Scientist: The target is a flavodoxin from Lactobacillaceae, one of a family of small electron-carrying proteins that hold a flavin cofactor. The chain below may be one domain of it.
Target: MKVAVRYYSKSGSTKKLADAVAEAVDTKAYSVDTPITEPVDLLFIGGAPYIASQLDKHLRDFIHTLSYEQVKQIAVFSTSNWKMSIEPQTKRALRDDRIKIVDRGYMGRGALGVINESHPNAAECAAAAAYAKATVAKLAR
Starting binder, 84 residues: QAYEYYYRAEKPKYSDKELAVLERVAAAFDDNPDAAEDFLRQQGERNPISARLGDEYREYRRRGDRKRARKVALAALMYGLIHN

Predicted starting complex, target first:
């Protein structure tokens, strides 16, 4: 199974989860500035839902340009003070409806200024890694 | 009104700096209805008090009472950080 990891992270909170996810599935995490050049079976996408607004434009534009020829399925992960999934926003950003989002994803806490400054923590990164391994194993069947 | 009770109960648990952050989020819901609905639905799935606050938010928005809707949003944000 070919797997890639992409994220957008202003504060570094989502990057911490992305690095843990990528390590768990034996690849490297890149920001969305790196296009998908080799087709993959599963793309992990990480972002913060930013309750005050839509997903960051960098992340929305990246998702909007994806085609089934590049990516067959998406798994999401997020950092949010309220542990919100980015699955609804990701679904709205997708243009190609052949690409399926596998589930609600992994939802970890992330920092918002002074709130939750210590998040995501090591336990949350380990849980994201476990989610990633489980998702690959489930879909490889 | 349930939001008045939870606003009063939760507000003292936060510093002024934390409240300023939460107030900015609540204010942004005014112009971002999809974001507000995503938040309220996901919180309401976890907690019946959050579901009630979501219903009060939607009602004030329906009535055009933006000031109360924003205060309900702030109550939901404060409540959800601790209890969800």
């Amino acid at each position: 199974m070919k797997v890639a990891v992409r994220y957008y992270s202003k504060s570094g909170s989502t990057k911490k989860l992305a690095d843990a996810v990528a390590e768990a599935v034996d690849t490297k995490a890149y920001s969305v500035d790196t296009p998908i050049t080799e087709p993959v079976d599963l793309l992990f996408i990480g972002g913060a839902p930013y309750i005050a607004s839509q997903l960051d434009k960098h992340l929305r534009d990246f998702i909007h340009t994806l085609s089934y020829e590049q990516v067959k399925q998406i798994a999401v992960f997020s950092t949010s003070n309220w542990k919100m999934s980015i699955e609804p926003q990701t679904k709205r950003a997708l243009r190609d409806d052949r690409i399926k989002i596998v589930d609600r994803g992994y939802m970890g806490r992330g920092a918002l200024g002074v709130i939750n400054e210590s998040h995501p923590n090591a336990a949350e990164c380990a849980a994201a890694a476990a989610y990633a391994k489980a998702t690959v194993a489930k879909l490889a069947r | 009104q349930a939001y008045e009770y939870y606003y009063r109960a939760e507000k003292p648990k936060y510093s002024d700096k934390e409240l300023a952050v939460l107030e900015r989020v609540a204010a942004a819901f005014d112009d971002n209805p999809d974001a507000a609905e995503d938040f309220l639905r996901q919180q309401g799935e976890r907690n019946p008090i959050s579901a009630r606050l979501g219903d009060e938010y939607r009602e004030y928005r329906r009535r055009g009472d933006r000031k109360r809707a924003r205060k309900v949003a702030l109550a939901a944000l404060m409540y959800g950080l601790i209890h969800n």
Which part of the target does the binder face?

Colleague: A patch built mostly from loops: target residues Tyr50 to Ser53, Asn81 to Ser85, Arg104, and Val114 to Asn116. A short helical stretch, Pro88 to Arg92, lies alongside. It mixes greasy surface, such as Trp82 and Ile115, with positive charge at Lys83, Arg92 and Arg104. The binder covers it with its second, third and fifth helices. The complexes are modelled, and every binding outcome is a computed judgment on those models, not a measurement.

Scientist: Start with the third helix. Is the variant with lysine in place of Asp38 predicted to be the better binder?

Colleague: No, it is predicted to be far worse, so the starting design stays the current lead. There, the binder's Asp38 forms a salt bridge with target Arg92. With lysine, the model finds no dependable placement for the binder. The likely reason is charge: lysine would set positive against positive.

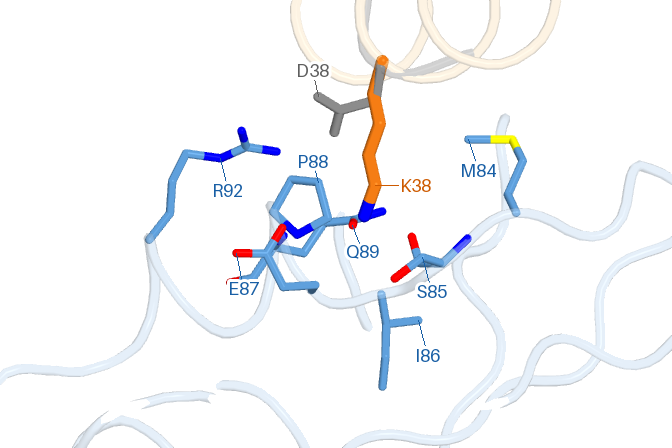
Lysine in place of the binder's Asp38, laid onto the earlier design's pose, with the old side chain gray, the new one orange and target residues, including Pro88 and Arg92, blue. Here and below, any dashes link polar atoms that lie close in one sampled model; only those that persist from model to model count as bonds in the text.

Scientist: Now two changes on the second helix: lysine in place of Glu18 and glutamate in place of Val25. What's the predicted verdict?

Colleague: Favorable: stronger binding is predicted, and this variant becomes the current lead. Lys18 still rests on target Ile115, as Glu18 did. Val25 had only light contact with target Ile51, Ala52 and Leu112, while Glu25 settles against Leu112. Those contacts don't really explain the gain, and the two changes can't be separated.

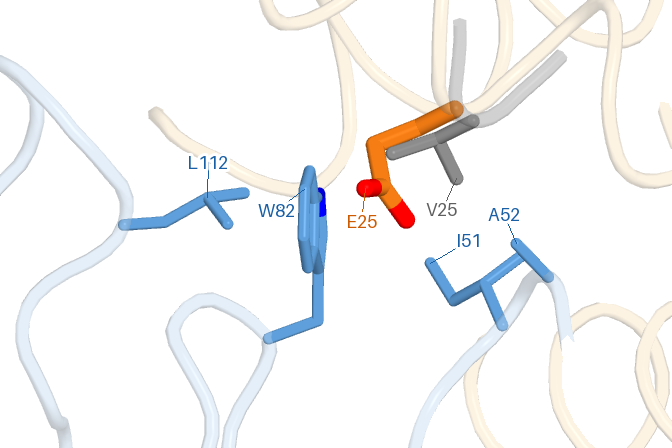
Glutamate in place of the binder's Val25, with target Ile51, Ala52, Trp82 and Leu112.

Scientist: Next, three together: glutamate in place of Arg46 on the third helix, and phenylalanine in place of Leu77 and arginine in place of Gly80 on the fifth. Does that improve predicted binding?

Colleague: No, the prediction is worse binding, and the lead stands. Arg46's side chain hydrogen-bonds to the backbone of target Trp82 and Lys83 and lies along Lys83; Glu46 keeps no steady contact. Phe77 retains Leu77's contacts with Trp82, and position 80 touches Trp82 only lightly either way. The binder's Gln43 also loses its packing against Trp82. The lost Arg46 contacts may matter most, but the trio hides each change's share.

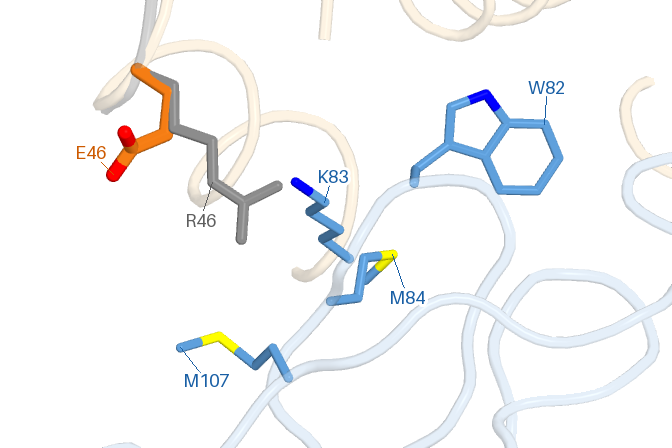
Glutamate in place of the binder's Arg46, near target Trp82, Lys83, Met84 and Met107.

Scientist: Take lysine in place of Asp38 again, this time on the current lead. What does it do to the predicted strength of the complex?

Colleague: It weakens it greatly, and the lead is unchanged. Asp38 still pairs with target Arg92 in this background, and the lysine variant again yields no reliable pose. The same inference holds: this spot, next to a positive target residue, suits a negative side chain.

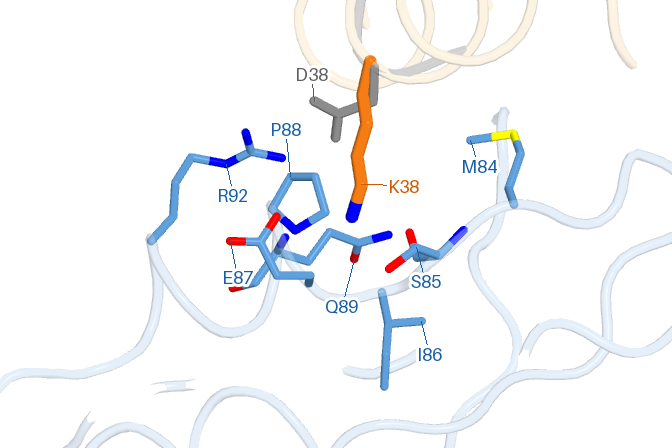
Lysine in place of the binder's Asp38 in the newer background, laid onto the earlier design's pose, with target Pro88, Gln89 and Arg92 among the residues drawn.

Scientist: One turn earlier on that helix, glutamate in place of Asp34. Would the complex be more or less stable?

Colleague: About equally stable, by prediction, so the lead is kept. Asp34 only grazes target Arg92, and Glu34 does the same. The change keeps the charge and adds a little length, which probably counts for little at so light a contact.

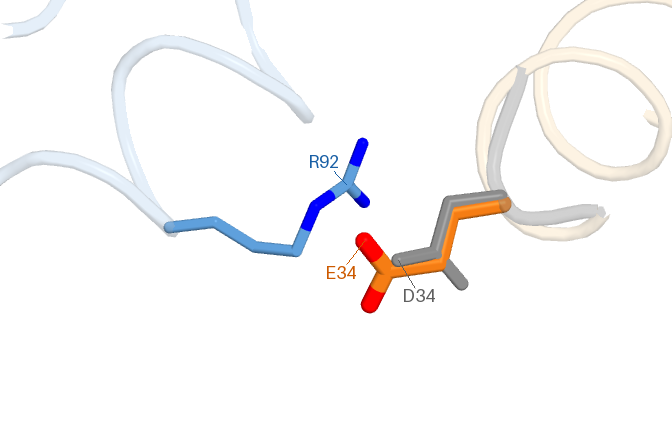
Glutamate in place of the binder's Asp34, with target Arg92.

Scientist: Back to the second helix: is the variant with alanine in place of Val21 predicted to be the better binder?

Colleague: No, predicted worse; the lead holds. Val21 sits against target Leu112 and Ile115, and Ala21 reaches neither steadily. Asp38 picks up contact with target Pro88, but that evidently doesn't compensate. As this is a single change, the loss can be put down to it, probably because alanine is too small to fill the greasy spot.

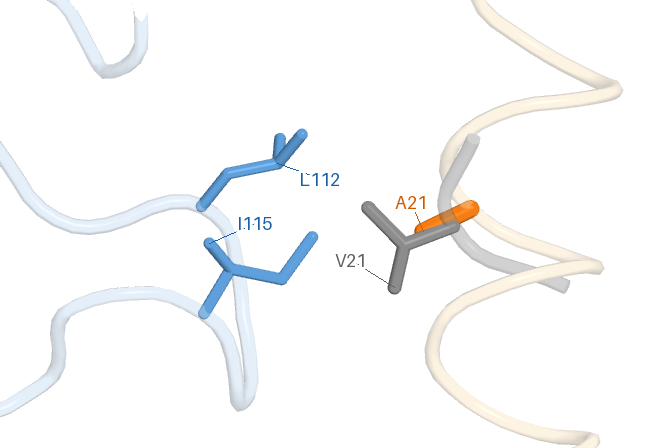
Alanine in place of the binder's Val21, with target Leu112 and Ile115.

Scientist: What's the predicted verdict on another trio: isoleucine in place of Leu22, methionine in place of Phe39 and lysine in place of Glu45?

Colleague: Unfavorable: weaker binding is expected, and the lead remains. On the second helix, Ile22 keeps Leu22's contact with target Ile115 but loses Trp82. On the third, Met39 still covers Trp82 and Met84, as Phe39 did, while Lys45 gives up Glu45's salt bridge with target Arg104. Glu25 gains contacts with Ile51 and Trp82. Putting lysine near an arginine is a plausible cost, though the three changes aren't separated.

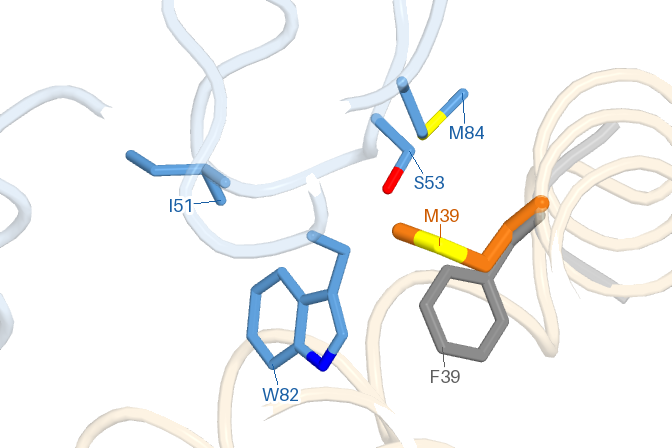
Methionine in place of the binder's Phe39, with target Ile51, Ser53, Trp82 and Met84.

Scientist: Does glutamine in place of Lys17, on the second helix, improve predicted binding?

Colleague: No, it's roughly neutral, and the lead carries on. Lys17 lies against target Val114; Gln17 makes only slight contact there. That contact seems to contribute little, and the positive charge isn't needed.

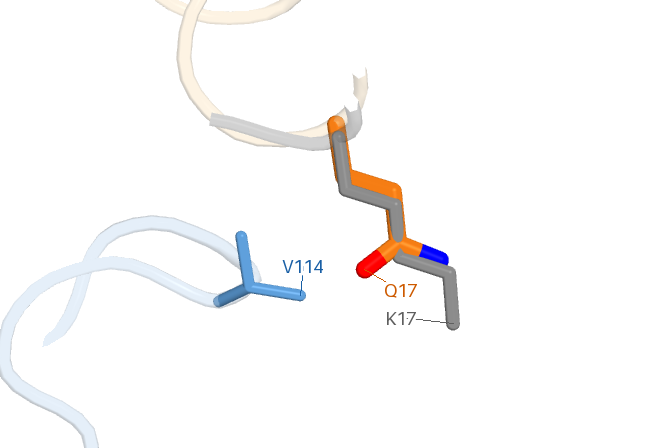
Glutamine in place of the binder's Lys17, with target Val114.

Scientist: And glutamine in place of Arg41, on the third helix: what does that do to the predicted strength?

Colleague: Nothing notable, so the lead stays put. Arg41 has just a faint contact with target Pro88, and Gln41 has no steady one. With so little to lose, a neutral result makes sense.

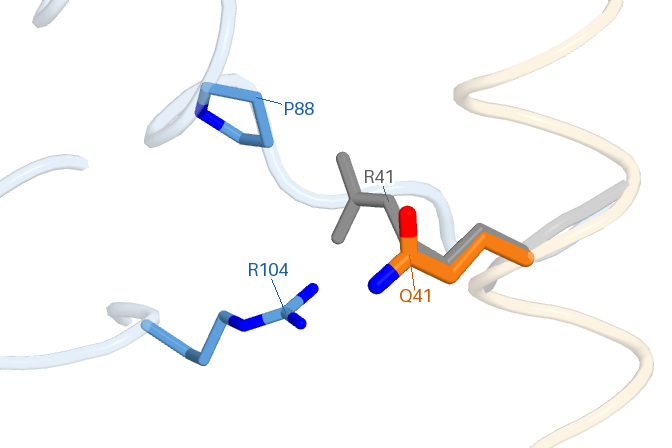
Glutamine in place of the binder's Arg41, with target Pro88 and Arg104.

Scientist: Next door, if tyrosine went in place of Gln42, would the complex be more or less stable?

Colleague: About equally stable, according to the prediction; the lead is retained. Gln42 touches target Met84 and Ser85, and its side chain hydrogen-bonds to Ser85's backbone. Tyr42 drops that bond and Met84, but spreads over Ser85, Pro88, Arg104 and Met107. The wider aromatic contact may simply offset the lost hydrogen bond.

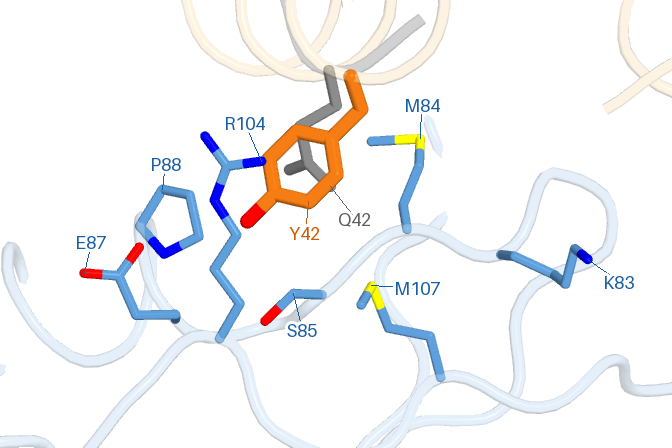
Tyrosine in place of the binder's Gln42, with target Met84, Ser85, Pro88, Arg104 and Met107 among the residues drawn.

Scientist: Is the variant pairing lysine in place of Asp38 with glutamine in place of Leu40 predicted to be the better binder?

Colleague: No, predicted far worse, and the lead is untouched. Leu40 has no steady target contact to lose. Asp38 does, its salt bridge with target Arg92, and the lysine change alone already has this effect. What the glutamine adds can't be read from the pair.

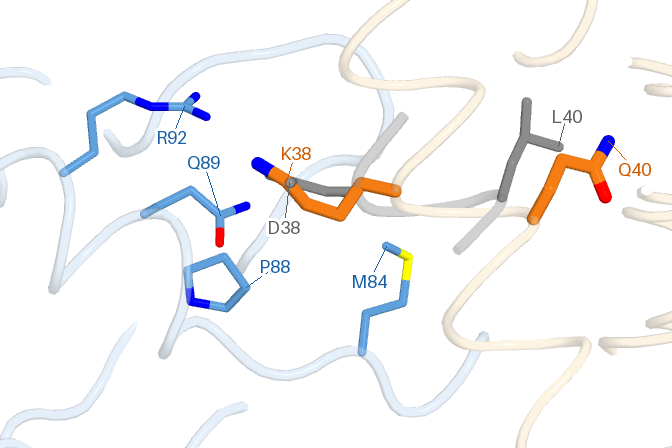
Lysine in place of Asp38 and glutamine in place of Leu40 on the binder, with target Met84, Pro88, Gln89 and Arg92.

Scientist: What about lysine in place of Asp38 alongside arginine in place of Lys17?

Colleague: Unfavorable: much weaker binding is predicted, and the lead stands. Once more no trustworthy pose emerges. Arg17 keeps the positive charge of Lys17, which lies against target Val114, so the reversed charge opposite Arg92 is the likelier cause, as it is when made alone.

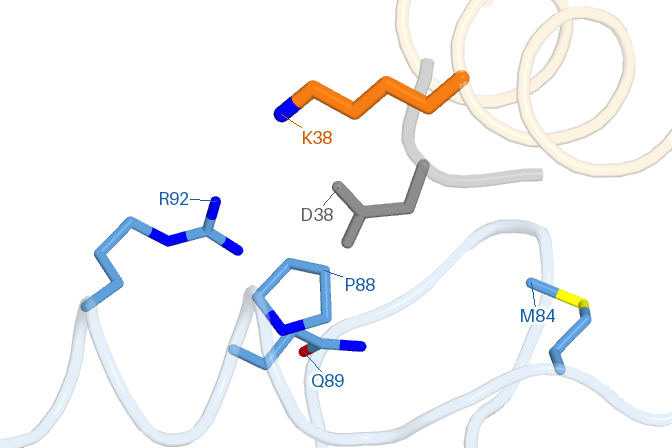
Lysine in place of the binder's Asp38, with target Met84, Pro88, Gln89 and Arg92.

Scientist: Three more on the current lead: methionine in place of Leu22, glutamate in place of Arg41 and valine in place of Gln42. Does this improve predicted binding?

Colleague: Yes, it is predicted to bind better, and it becomes the current lead. Glu41 forms a salt bridge with target Arg104, which Arg41 could not. Val42 gives up the hydrogen bond to Ser85 but lies against Met84 and Arg104. Met22 keeps Trp82 and loses Ile115. Elsewhere, the backbones of Leu81 and Asn84 gain hydrogen bonds to target Arg109 and Lys83, while Lys18, Val21 and Glu25 each lose a contact. The new opposite-charge pair is a reasonable explanation, but the changes came together.

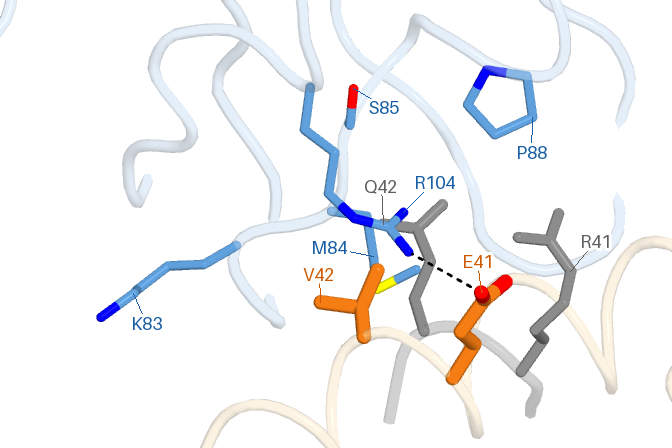
Valine in place of Gln42 and glutamate in place of Arg41 on the binder, with target Lys83, Met84, Ser85, Pro88 and Arg104.

Scientist: On that lead, what do aspartate in place of Ala28, lysine in place of Glu45 and methionine in place of Leu81 do to the predicted strength?

Colleague: They weaken it, so the lead is unchanged. Asp28 touches target Ala52 as lightly as Ala28 did. Met81 keeps Leu81's contacts, with target Trp82, Ile115 and Arg109, and adds Asn81. Lys45, however, loses the salt bridge with Arg104, and Asp38's pairing with Arg92 disappears too. Lost charge pairing is the likely theme, though no single change can be blamed.

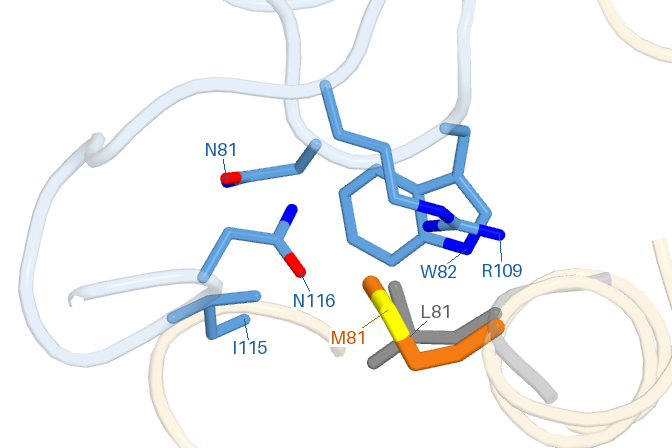
Methionine in place of the binder's Leu81, with target Asn81, Trp82, Arg109, Ile115 and Asn116.

Scientist: If lysine replaced Phe39 and isoleucine replaced Val42, would the complex be more or less stable?

Colleague: Much less stable, by prediction, and the lead remains. Phe39 covers target Ile51, Trp82 and Met84, while Val42 touches Met84 and Arg104. With both changed, no convincing pose is left. Swapping a greasy aromatic for a charged chain looks the more drastic step, but the pair doesn't prove it.

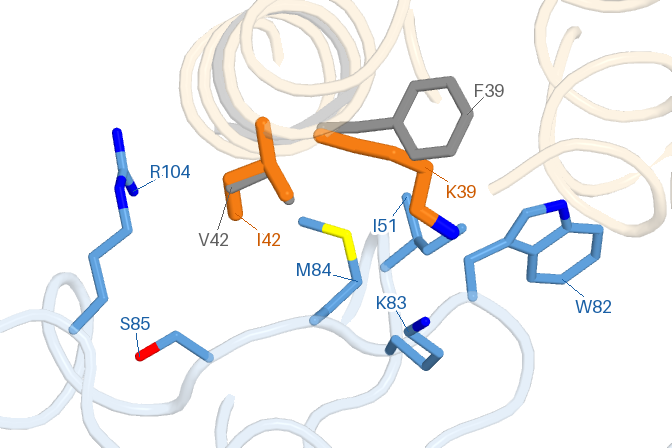
Lysine in place of Phe39 and isoleucine in place of Val42 on the binder, laid onto the earlier design's pose, with target Ile51, Trp82, Met84 and Arg104 among the residues drawn.

Scientist: Near the start of the third helix, is the variant with serine in place of Ala35 predicted to be the better binder?

Colleague: Yes, predicted better, and it takes over as the current lead. Ala35 rests on target Ala52. Ser35 moves its contact to Ile51, and its side chain hydrogen-bonds to Ile51's backbone; the binder's Asn32 also gains contact with Ile51. This change stands alone, so the gain is its own, probably because a small polar group can satisfy the loop's backbone.

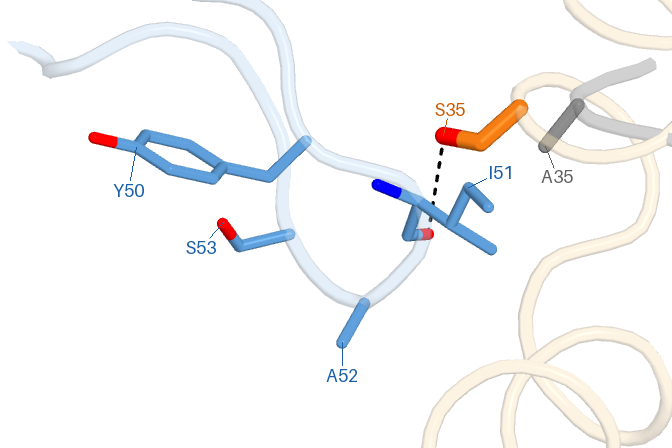
Serine in place of the binder's Ala35, with target Tyr50, Ile51, Ala52 and Ser53.

Scientist: What's the predicted verdict on leucine in place of Ala28, tyrosine in place of Phe39 and glutamine in place of Asn84?

Colleague: Unfavorable: weaker binding, so the lead is kept. Leu28 adds target Ile51 to Ala28's contact with Ala52, and Tyr39 still covers Trp82 and Met84. Gln84 trades a backbone hydrogen bond with Lys83 for side-chain contact. The larger loss is elsewhere: Gln43 and Arg46 drop their hydrogen bonds to the backbone of Trp82 and Lys83. Added bulk may shift the fit, but the contacts don't say which change does it.

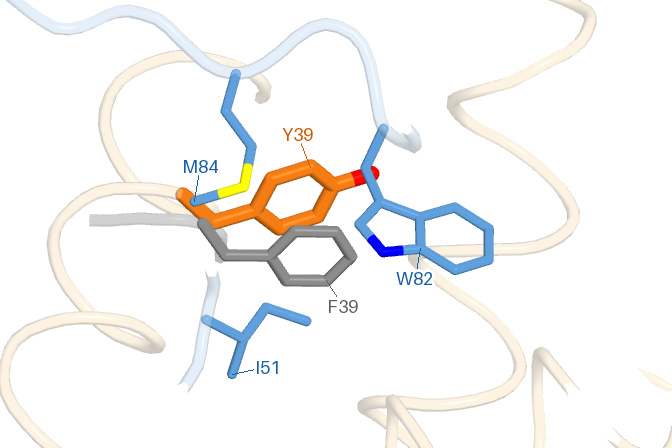
Tyrosine in place of the binder's Phe39, with target Ile51, Trp82 and Met84.

Scientist: Last, methionine in place of Gln43 and proline in place of Leu77. Does that improve predicted binding?

Colleague: No, it makes predicted binding far worse. Gln43's side chain hydrogen-bonds to the backbone of target Trp82, and Leu77 both packs against Trp82 and bonds to it through its own backbone. No dependable pose survives. Proline fits poorly within a helix and methionine lacks glutamine's polar group, so either could be harmful; the pair can't say which.

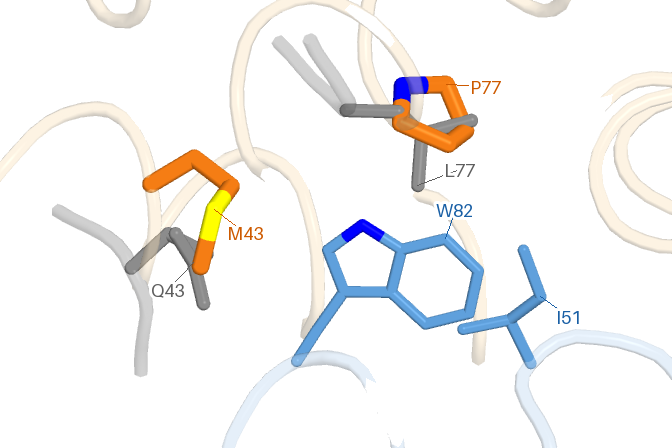
Proline in place of Leu77 and methionine in place of Gln43 on the binder, with target Ile51 and Trp82.

Scientist: So which design finishes best?

Colleague: The one with serine at position 35, predicted to be far better than the start. It carries Lys18, Met22, Glu25, Ser35, Glu41 and Val42.
Final binder: QAYEYYYRAEKPKYSDKKLAVMEREAAAFDDNPDSAEDFLEVQGERNPISARLGDEYREYRRRGDRKRARKVALAALMYGLIHN

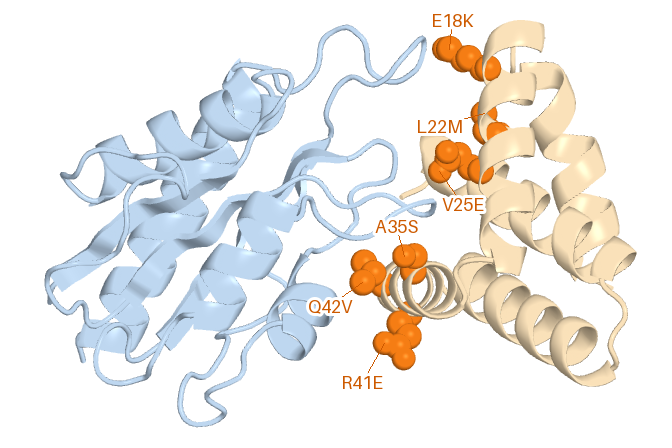
The whole final complex, target pale blue and binder pale orange, with the side chains that differ from the start as orange spheres.

Scientist: What does this target want from a binder?

Colleague: The predictions favor negative charge facing the target's arginines. Asp38 opposite Arg92 is the clearest case, since lysine there fails every time, alone or in company. Glu41 and Glu45 opposite Arg104 look useful too, though that evidence comes from combined changes.

Around Trp82 and Ile115, they favor greasy side chains that fill space: valine rather than alanine at 21, and, less certainly, leucine or methionine at 22, phenylalanine at 39 and leucine at 77 and 81. Ser35 suits the Ile51 loop, while Gln43 and Arg46 appear to help by bonding to the backbone at Trp82 and Lys83. Position 42 is flexible: glutamine and tyrosine score alike, and valine sits in the best design. Positions 17 and 34 tolerate the mild changes tried alone.

What to avoid is lysine facing Arg92 and, more tentatively, Arg104, a shrunken side chain at 21, and probably proline at 77.